The target is a Clp protease from an unclassified Mesorhizobium, and the sequence used here may cover just one domain of it. The site is a long helical surface where hydrophobic side chains lie among charged ones, many of them glutamates.

Target sequence: MDLTQLLAWIVAANTVTTFATTAYNLMSTRATKALKAIENLEDKIGKFADQRQRASEDIGERFQKVENRLLKIEGEMQHMPDRDQSHRLELALEKLTGQMETLDSRMTGRMDTLDERLRPLAATSARIQNYLMEQGVEK

Starting minibinder, 63 residues: MNLSDLTPESREAYYEMFGPDSDDPDAFIAFLPILLKKLKKRLIKRLKKKFGPGADKYIKRLQ

Predicted starting complex, target first:
Amino acid sequence: MDLTQLLAWIVAANTVTTFATTAYNLMSTRATKALKAIENLEDKIGKFADQRQRASEDIGERFQKVENRLLKIEGEMQHMPDRDQSHRLELALEKLTGQMETLDSRMTGRMDTLDERLRPLAATSARIQNYLMEQGVEK
Amino acid sequence: MNLSDLTPESREAYYEMFGPDSDDPDAFIAFLPILLKKLKKRLIKRLKKKFGPGADKYIKRLQ
Repeated sequence: MDLTQLLAWIVAANTVTTFATTAYNLMSTRATKALKAIENLEDKIGKFADQRQRASEDIGERFQKVENRLLKIEGEMQHMPDRDQSHRLELALEKLTGQMETLDSRMTGRMDTLDERLRPLAATSARIQNYLMEQGVEK
Repeated sequence: MNLSDLTPESREAYYEMFGPDSDDPDAFIAFLPILLKKLKKRLIKRLKKKFGPGADKYIKRLQ
């Protein structure tokens, strides 16, 4: 084996190694970005589900209090004289209205928070879909 | 959130709208404003029936 043939083999081996390393790094980087995007989406979905559950429980509890107070007021009205101008009833109704307004604000705030959470998830999903289409993957 | 915590009337209205097996928190949240409005209208109607013209001061407190 002469020196020129040995050098040709060394150059060929280095070229193949460099190409394989470069291809591996490119594929690993794209795979890592896709896996990270999926992981981020899964994490956001989990946090969204947790927040949705807690907000639903708080809103449900507040609604139950409003409903119970409304029923109590209705029951007390049935036992009041028809012409009674009770200041106590006015105060009870005003408190009920305040609780209803608080509940309405909470429901509206949850809907706004839900919308803000959904926009980033939609953007992430679109990026994953575009990545798959750029790779020429059908499906 | 627990549907058994609602009054029987409210629970039946929820099941009528979403079916007896529904346990979706989003459906429940969407239902609550509708139910709240219905309960408020019912209270206003009962105030008018009980007190007649005198109910106006009470109805203003609900606004």

All the structures and outcomes that follow come from computational predictions assessed at the binding interface, not from measurements.

The binder has three helices, and the second supplies most of the contact, running from target Arg52 past Phe63 to Met77. Each round mutates the current lead, meaning the best design so far, and is judged against it. Mutations are always in the binder.

Round 1 makes Leu43Ala in helix 2, where the leucine rests against target Leu70 and Glu74. The mutation is predicted to be damaging, and the starting design remains the current lead. The variant cannot be placed reliably on the target, so there are no new contacts to inspect. Alanine keeps only a methyl group, which probably leaves a gap where leucine meets the target.

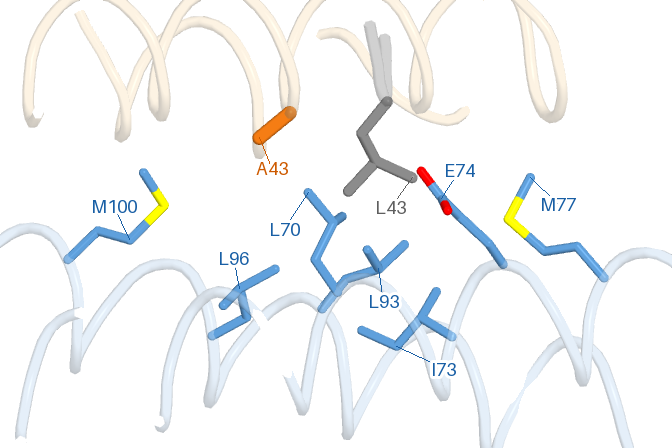
Leu43Ala near target Leu70, Glu74, Leu96 and Met100, with the old side chain in gray, the new one in orange and target residues in blue. These views use one predicted model apiece and draw its polar contacts as dashes; the text goes by what most predictions agree on, which may be fewer bonds.

One helical turn along, binder Leu47 touches target Met77, and round 2 tries Leu47Tyr. This variant is predicted to bind more weakly and is set aside. No dependable bound structure emerges. A plausible reading is that the position suits a compact, nonpolar side chain, whereas tyrosine brings a rigid ring and a hydroxyl that needs a partner.

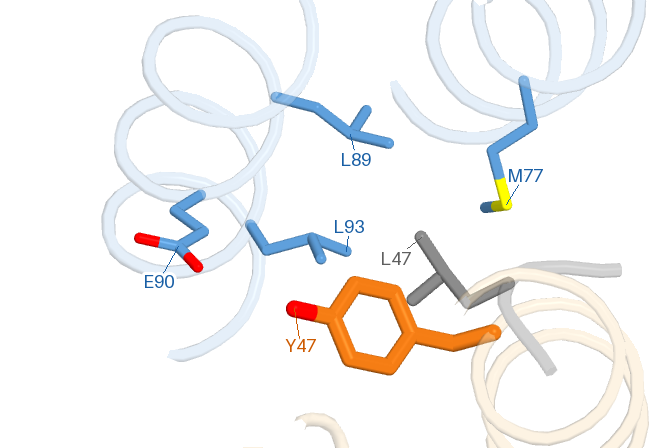
Leu47Tyr beside target Met77, Leu89, Glu90 and Leu93.

Round 3 combines Thr7Arg and Leu32Tyr. Binder Thr7, in the opening loop, hydrogen-bonds to target Glu67 and touches Leu71, while binder Leu32 in helix 2 lies against target Phe63 and Met107. The pair is predicted to be damaging, and neither is kept. How the variant would sit is uncertain. Losing threonine's hydroxyl or crowding a hydrophobic patch could each be responsible.

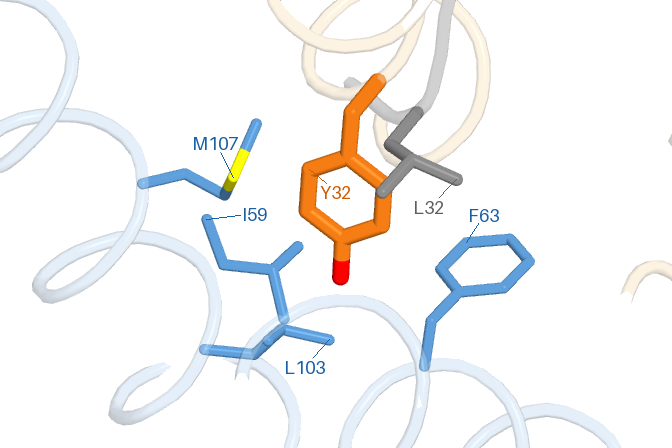
Leu32Tyr among target Ile59, Phe63, Leu103 and Met107.

In round 4 the mutation is Arg61Lys, in helix 3. The arginine forms salt bridges with target Glu90 and Glu94, and its backbone hydrogen-bonds to target Thr97. The swap is predicted to be tolerated, with no clear gain, so the current lead stays. Lysine retains the Glu94 bridge and the backbone bond and still touches Glu90, which may be why so little changes.

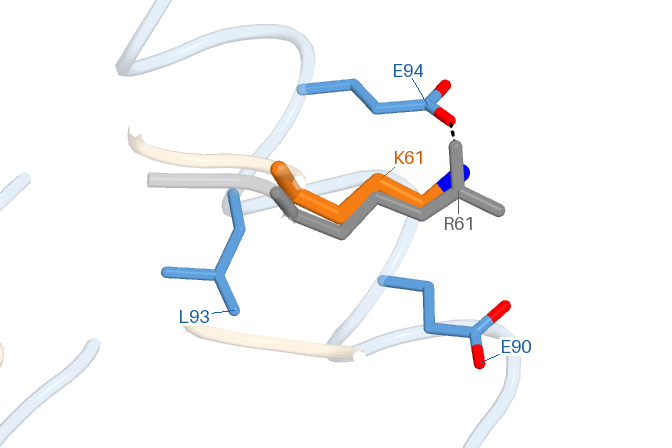
Arg61Lys with target Glu90, Leu93 and Glu94.

Round 5 tests Arg61Leu, removing the charge that pairs with target Glu90 and Glu94. Predicted binding is about the same, and arginine stays. Leucine lies against target Glu90, Leu93 and Glu94 and preserves the backbone bond to Thr97, while binder Leu43 loses contact with target Glu74. Either the salt bridges add little or nonpolar contact makes up for them.

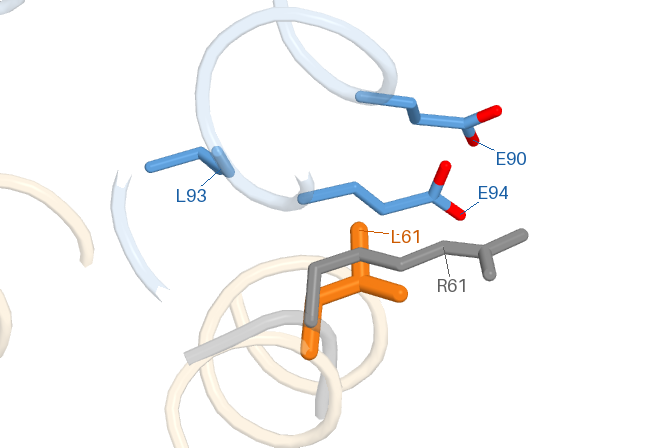
Arg61Leu with target Glu90, Leu93 and Glu94.

Round 6 brings Ser10Arg to helix 1, where the serine hydrogen-bonds to target Glu67. The variant is predicted to bind far more tightly and becomes the current lead. Arginine makes a salt bridge with Glu67, and pairing a long, positive side chain with that carboxylate is the likely source of the gain. Other contacts shift too: binder Met1, Asp26 and Leu39 now meet target Phe63, Leu114 and Glu67, respectively. Meanwhile binder Leu6 leaves Phe63, and binder Thr7 gives up its side-chain hydrogen bond and packing with Glu67.

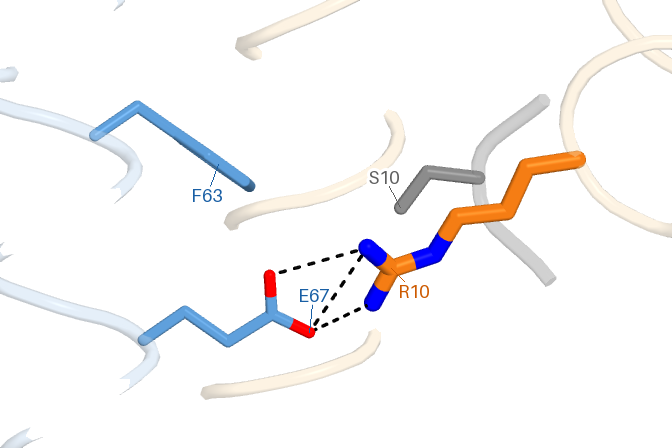
Ser10Arg next to target Phe63 and Glu67.

Round 7 pairs Tyr15Leu with Lys50Phe. Binder Tyr15, in helix 1, has no consistent partner on the target. Binder Lys50, in helix 2, forms a salt bridge with target Asp82 and hydrogen-bonds to the target backbone at Met77, Met80 and Arg83. Together the mutations are predicted to be highly damaging and are dropped. The complex cannot be modelled with confidence. Phenylalanine cannot reproduce lysine's polar side-chain bonds, although replacing Tyr15 might also disturb the binder's own fold.

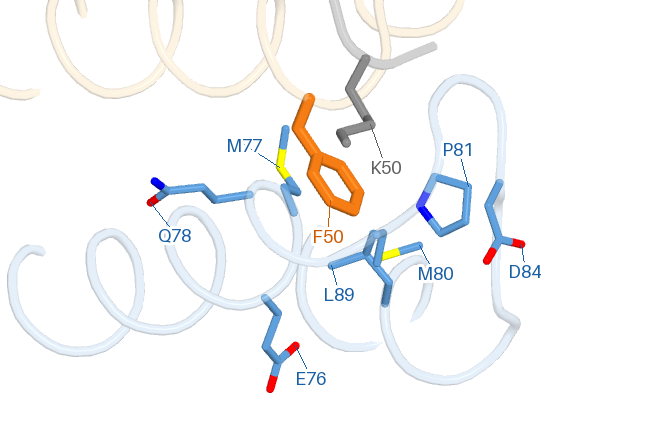
Lys50Phe near target Met77, Met80, Pro81 and Asp84.

Round 8 returns to Arg61Lys, now in a design where the arginine pairs with target Glu94 and Glu101 and touches Thr97. Again it is predicted to be tolerated, and the current lead is unchanged. Lysine bridges to target Glu94, touches Glu90 and bonds to Thr97 through its backbone. Contacts added elsewhere, such as binder Ile29 with target Met107, bring no clear benefit. This position seems able to use the nearby glutamates in several ways.

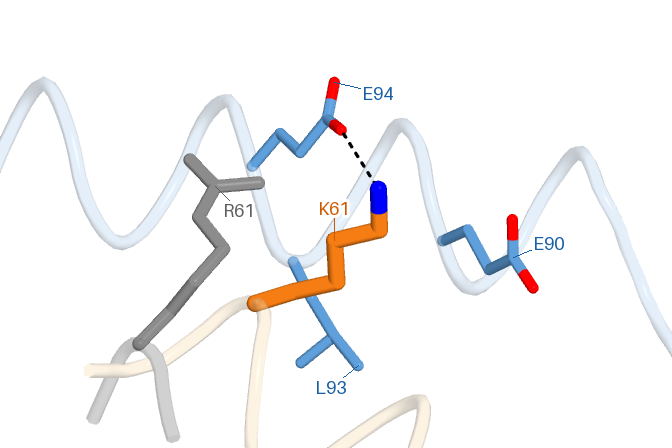
Arg61Lys alongside target Glu90, Leu93 and Glu94.

Met1Pro, in round 9, alters the binder's first residue, which lies across target Gly60, Phe63 and Gln64. The prediction is for much weaker binding, so methionine is retained. The variant has no trustworthy placement. Proline's short ring may be unable to cover the surface that a flexible methionine reaches, though the contacts alone do not explain so large an effect.

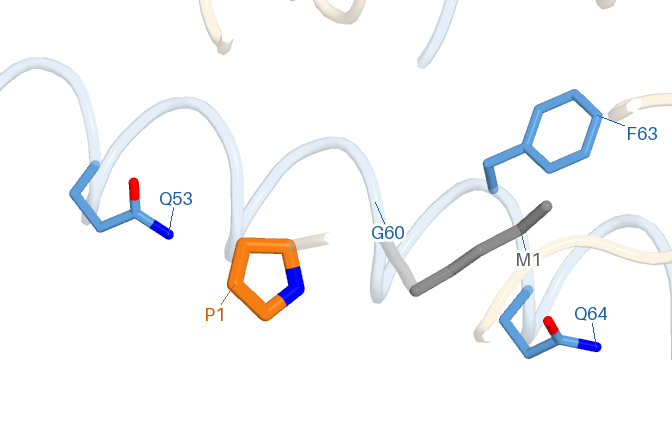
Met1Pro near target Gln53, Gly60, Phe63 and Gln64.

Round 10 makes Arg10Glu and Arg61Leu, replacing the binder's salt-bridge partner for target Glu67 and its partner for target Glu94 and Glu101. The combination is predicted to be strongly damaging and is not carried forward. The binder shifts: its Glu10 touches target Leu132, and its Asp5 comes close to the like-charged target Glu67. Binder Leu61 makes the same contacts as in round 5. Since Arg61Leu is tolerated there, the charge reversal is the likelier cause, but neither mutation is tested alone in this background.

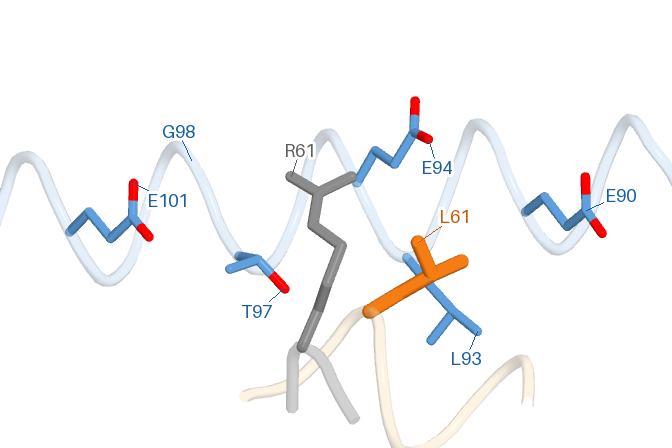
Arg61Leu with target Glu90, Leu93, Glu94, Thr97 and Glu101.

Leu39Ser and Gly54Tyr come together in round 11. Binder Leu39, in helix 2, presses against target Phe63 and Glu67, while binder Gly54, in a loop, only grazes target Gln85. The variant is predicted to bind far more weakly, and the current lead stands. No convincing complex is found. Serine would give up hydrophobic contact, and tyrosine could strain a loop that relies on glycine's flexibility; the two effects cannot be separated.

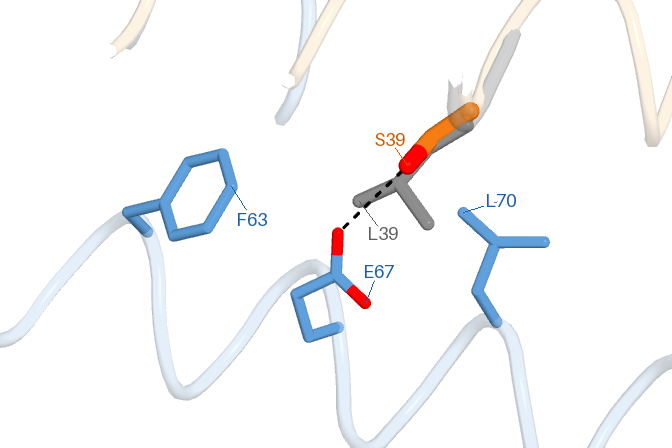
Leu39Ser facing target Phe63, Glu67 and Leu70.

Round 12 changes the same leucine alone, making Leu39Arg beside target Phe63 and Glu67. This is predicted to be severely damaging, so leucine stays. The arginine's contacts cannot be read with any certainty. A nearby glutamate might seem to invite a positive charge, but the position also faces an aromatic ring, and partly burying a charge there probably costs more than a salt bridge could repay.

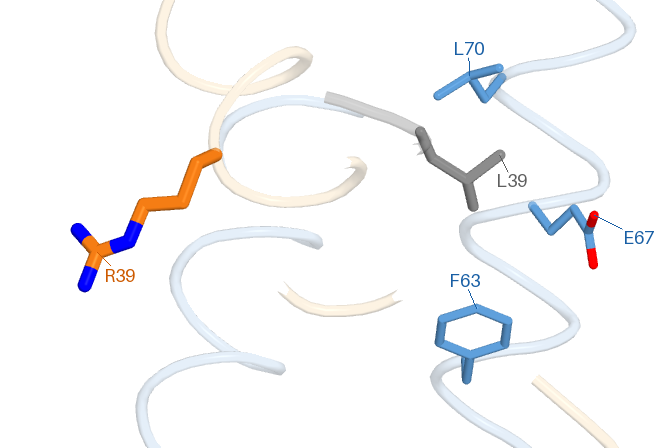
Leu39Arg facing target Phe63, Glu67 and Leu70.

Round 13 tries Leu47Phe, at a leucine that now touches both Met77 and Leu93 of the target. The variant is predicted to bind much more weakly and is discarded. Its position on the target is unresolved. Phenylalanine is hydrophobic and lacks tyrosine's hydroxyl, so this result and round 2 together suggest that size and shape matter here, and that being nonpolar is not enough.

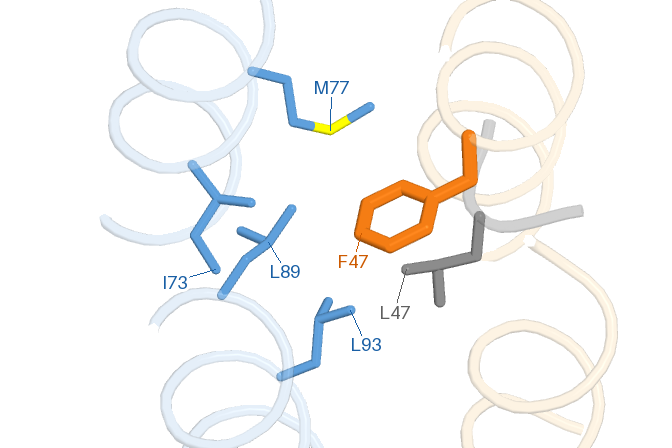
Leu47Phe among target Ile73, Met77, Leu89 and Leu93.

Round 14 combines Pro33Arg and Phe51Asn. Binder Pro33, in helix 2, touches target Met107, and binder Phe51, in the following loop, lies against target Arg83, Asp84, Gln85 and Leu89. The pair is predicted to be advantageous, and both join Ser10Arg in the current lead. Binder Arg33 reaches target Met107 and Met111, whereas Asn51 makes no lasting contact. Binder Pro25, Ile29 and Leu36 gain contacts with target Arg52, Met107 and Asp104, respectively, and binder Lys50 loses its bonds to target Met80 and Asp82. Replacing proline may relax the helix while arginine's hydrocarbon stem covers the methionines, but neither mutation can be credited alone.

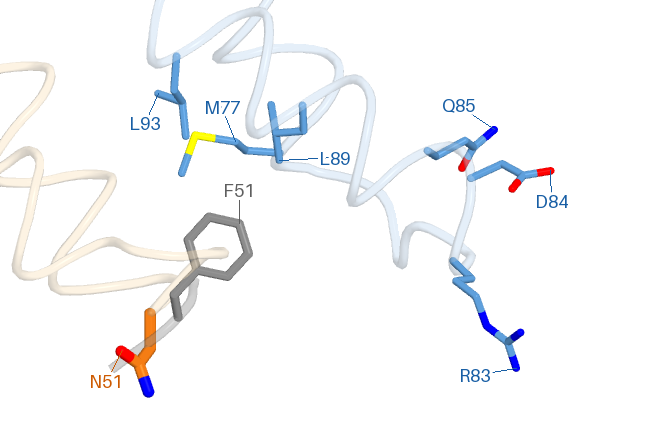
Phe51Asn near target Arg83, Asp84, Gln85 and Leu89.

In round 15, Asn2Lys changes a residue of the opening loop that touches target Glu57. It is predicted to be tolerated without improving on the current lead, and is not adopted. The lysine finds no stable partner, although binder Arg33 gains a hydrogen bond to target Thr108. Opposite charges need not pair just because they are close, perhaps especially at a mobile chain end.

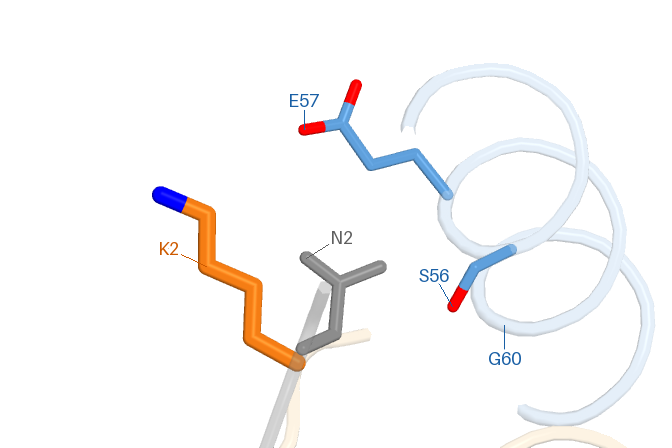
Asn2Lys beside target Ser56, Glu57 and Gly60.

Round 16 makes Leu47Arg, at the binder's contact with target Met77 and Leu93. Far weaker binding is predicted, and the leucine is kept. There is no reliable structure to examine, but arginine is both longer than leucine and charged, so it probably fits poorly between these nonpolar neighbours.

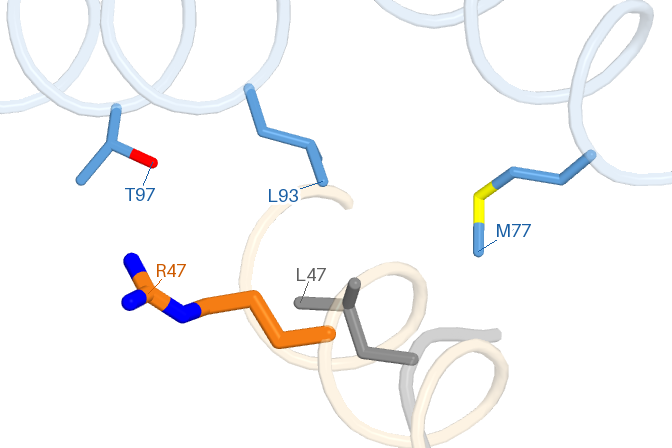
Leu47Arg with target Met77, Leu93 and Thr97.

Round 17 puts two lysines into helix 2 through Arg42Lys and Leu47Lys. Binder Arg42 forms a salt bridge with target Glu74, and binder Leu47 again sits against target Met77 and Leu93. The pair is predicted to be very damaging, leaving the current lead in place. The bound arrangement is uncertain. Arg42Lys preserves charge, and the other replacements of Leu47 all fare poorly, so suspicion falls on Leu47Lys, though this round does not isolate it.

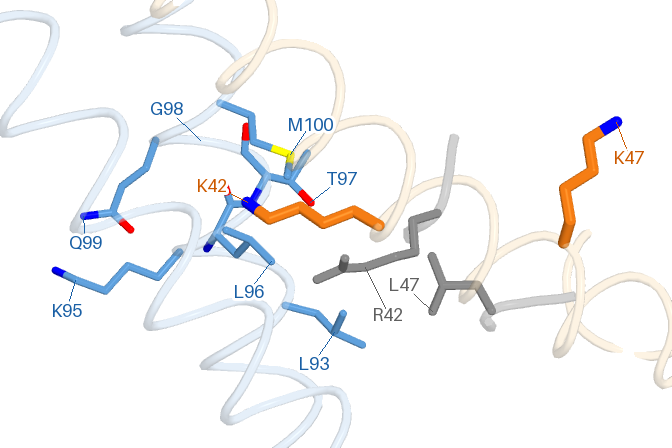
Leu47Lys and Arg42Lys, shown with target Leu93, Leu96, Thr97 and Met100.

Round 18 tests Pro25Val with Arg33Lys. Binder Pro25, at the start of helix 2, touches target Arg52, and binder Arg33 covers target Met107 and Met111. This variant is predicted to bind far more weakly, and neither mutation is kept. It yields no credible model of the complex. Proline often suits the first turn of a helix, and lysine lacks arginine's broad, flat tip, so either change could be responsible.

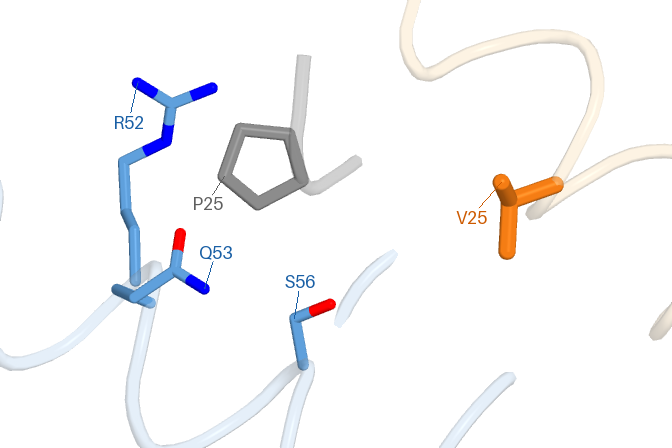
Pro25Val near target Arg52, Gln53 and Ser56.

The best design overall is the one from round 14, carrying Ser10Arg, Pro33Arg and Phe51Asn. It is predicted to bind far more tightly than the start, and its interface is modelled with confidence.

Final sequence: MNLSDLTPERREAYYEMFGPDSDDPDAFIAFLRILLKKLKKRLIKRLKKKNGPGADKYIKRLQ

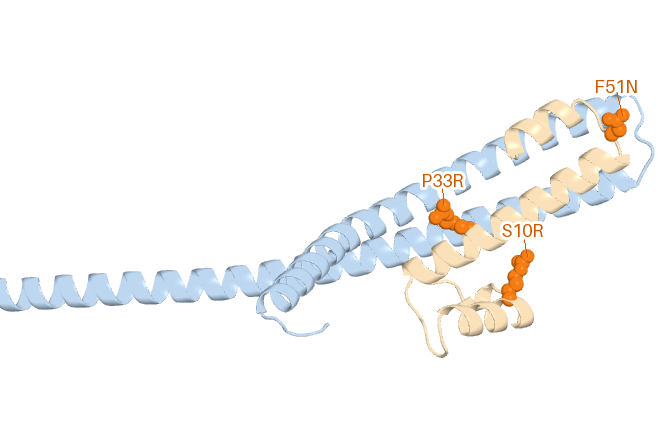
The whole final complex, with the target in pale blue, the binder in pale orange and the side chains that differ from the start as orange spheres.

Against this target, the predictions favor a stripe of aliphatic side chains along binder helix 2. Ile29, Leu32, Leu35, Leu36, Leu39, Leu43 and Leu47 cover a target surface that includes Ile59, Phe63, Leu70, Met77, Leu93, Met100 and Met107. The evidence is clearest at binder positions 39, 43 and 47, where leucine outranks every replacement tried.

Around that stripe, they favor complementary charges, above all an arginine at binder position 10 facing target Glu67. The final model also pairs binder Arg42 and Arg46 with target Glu74, binder Lys40 with target Asp104, and binder Asp24 and Asp26 with target Arg52, though none of these is tested singly. Binder Arg33 and Asn51 are favored as a pair. Position 61 accepts arginine, lysine or leucine, and position 2 asparagine or lysine.

The changes to avoid in the binder, by these predictions, are shrinking Leu43 to alanine, putting arginine at 39, placing an aromatic ring or a positive charge at 47, and replacing Met1 with proline. Glutamate at 10 and phenylalanine at 50 also look risky, with the caution that each appears only alongside another mutation.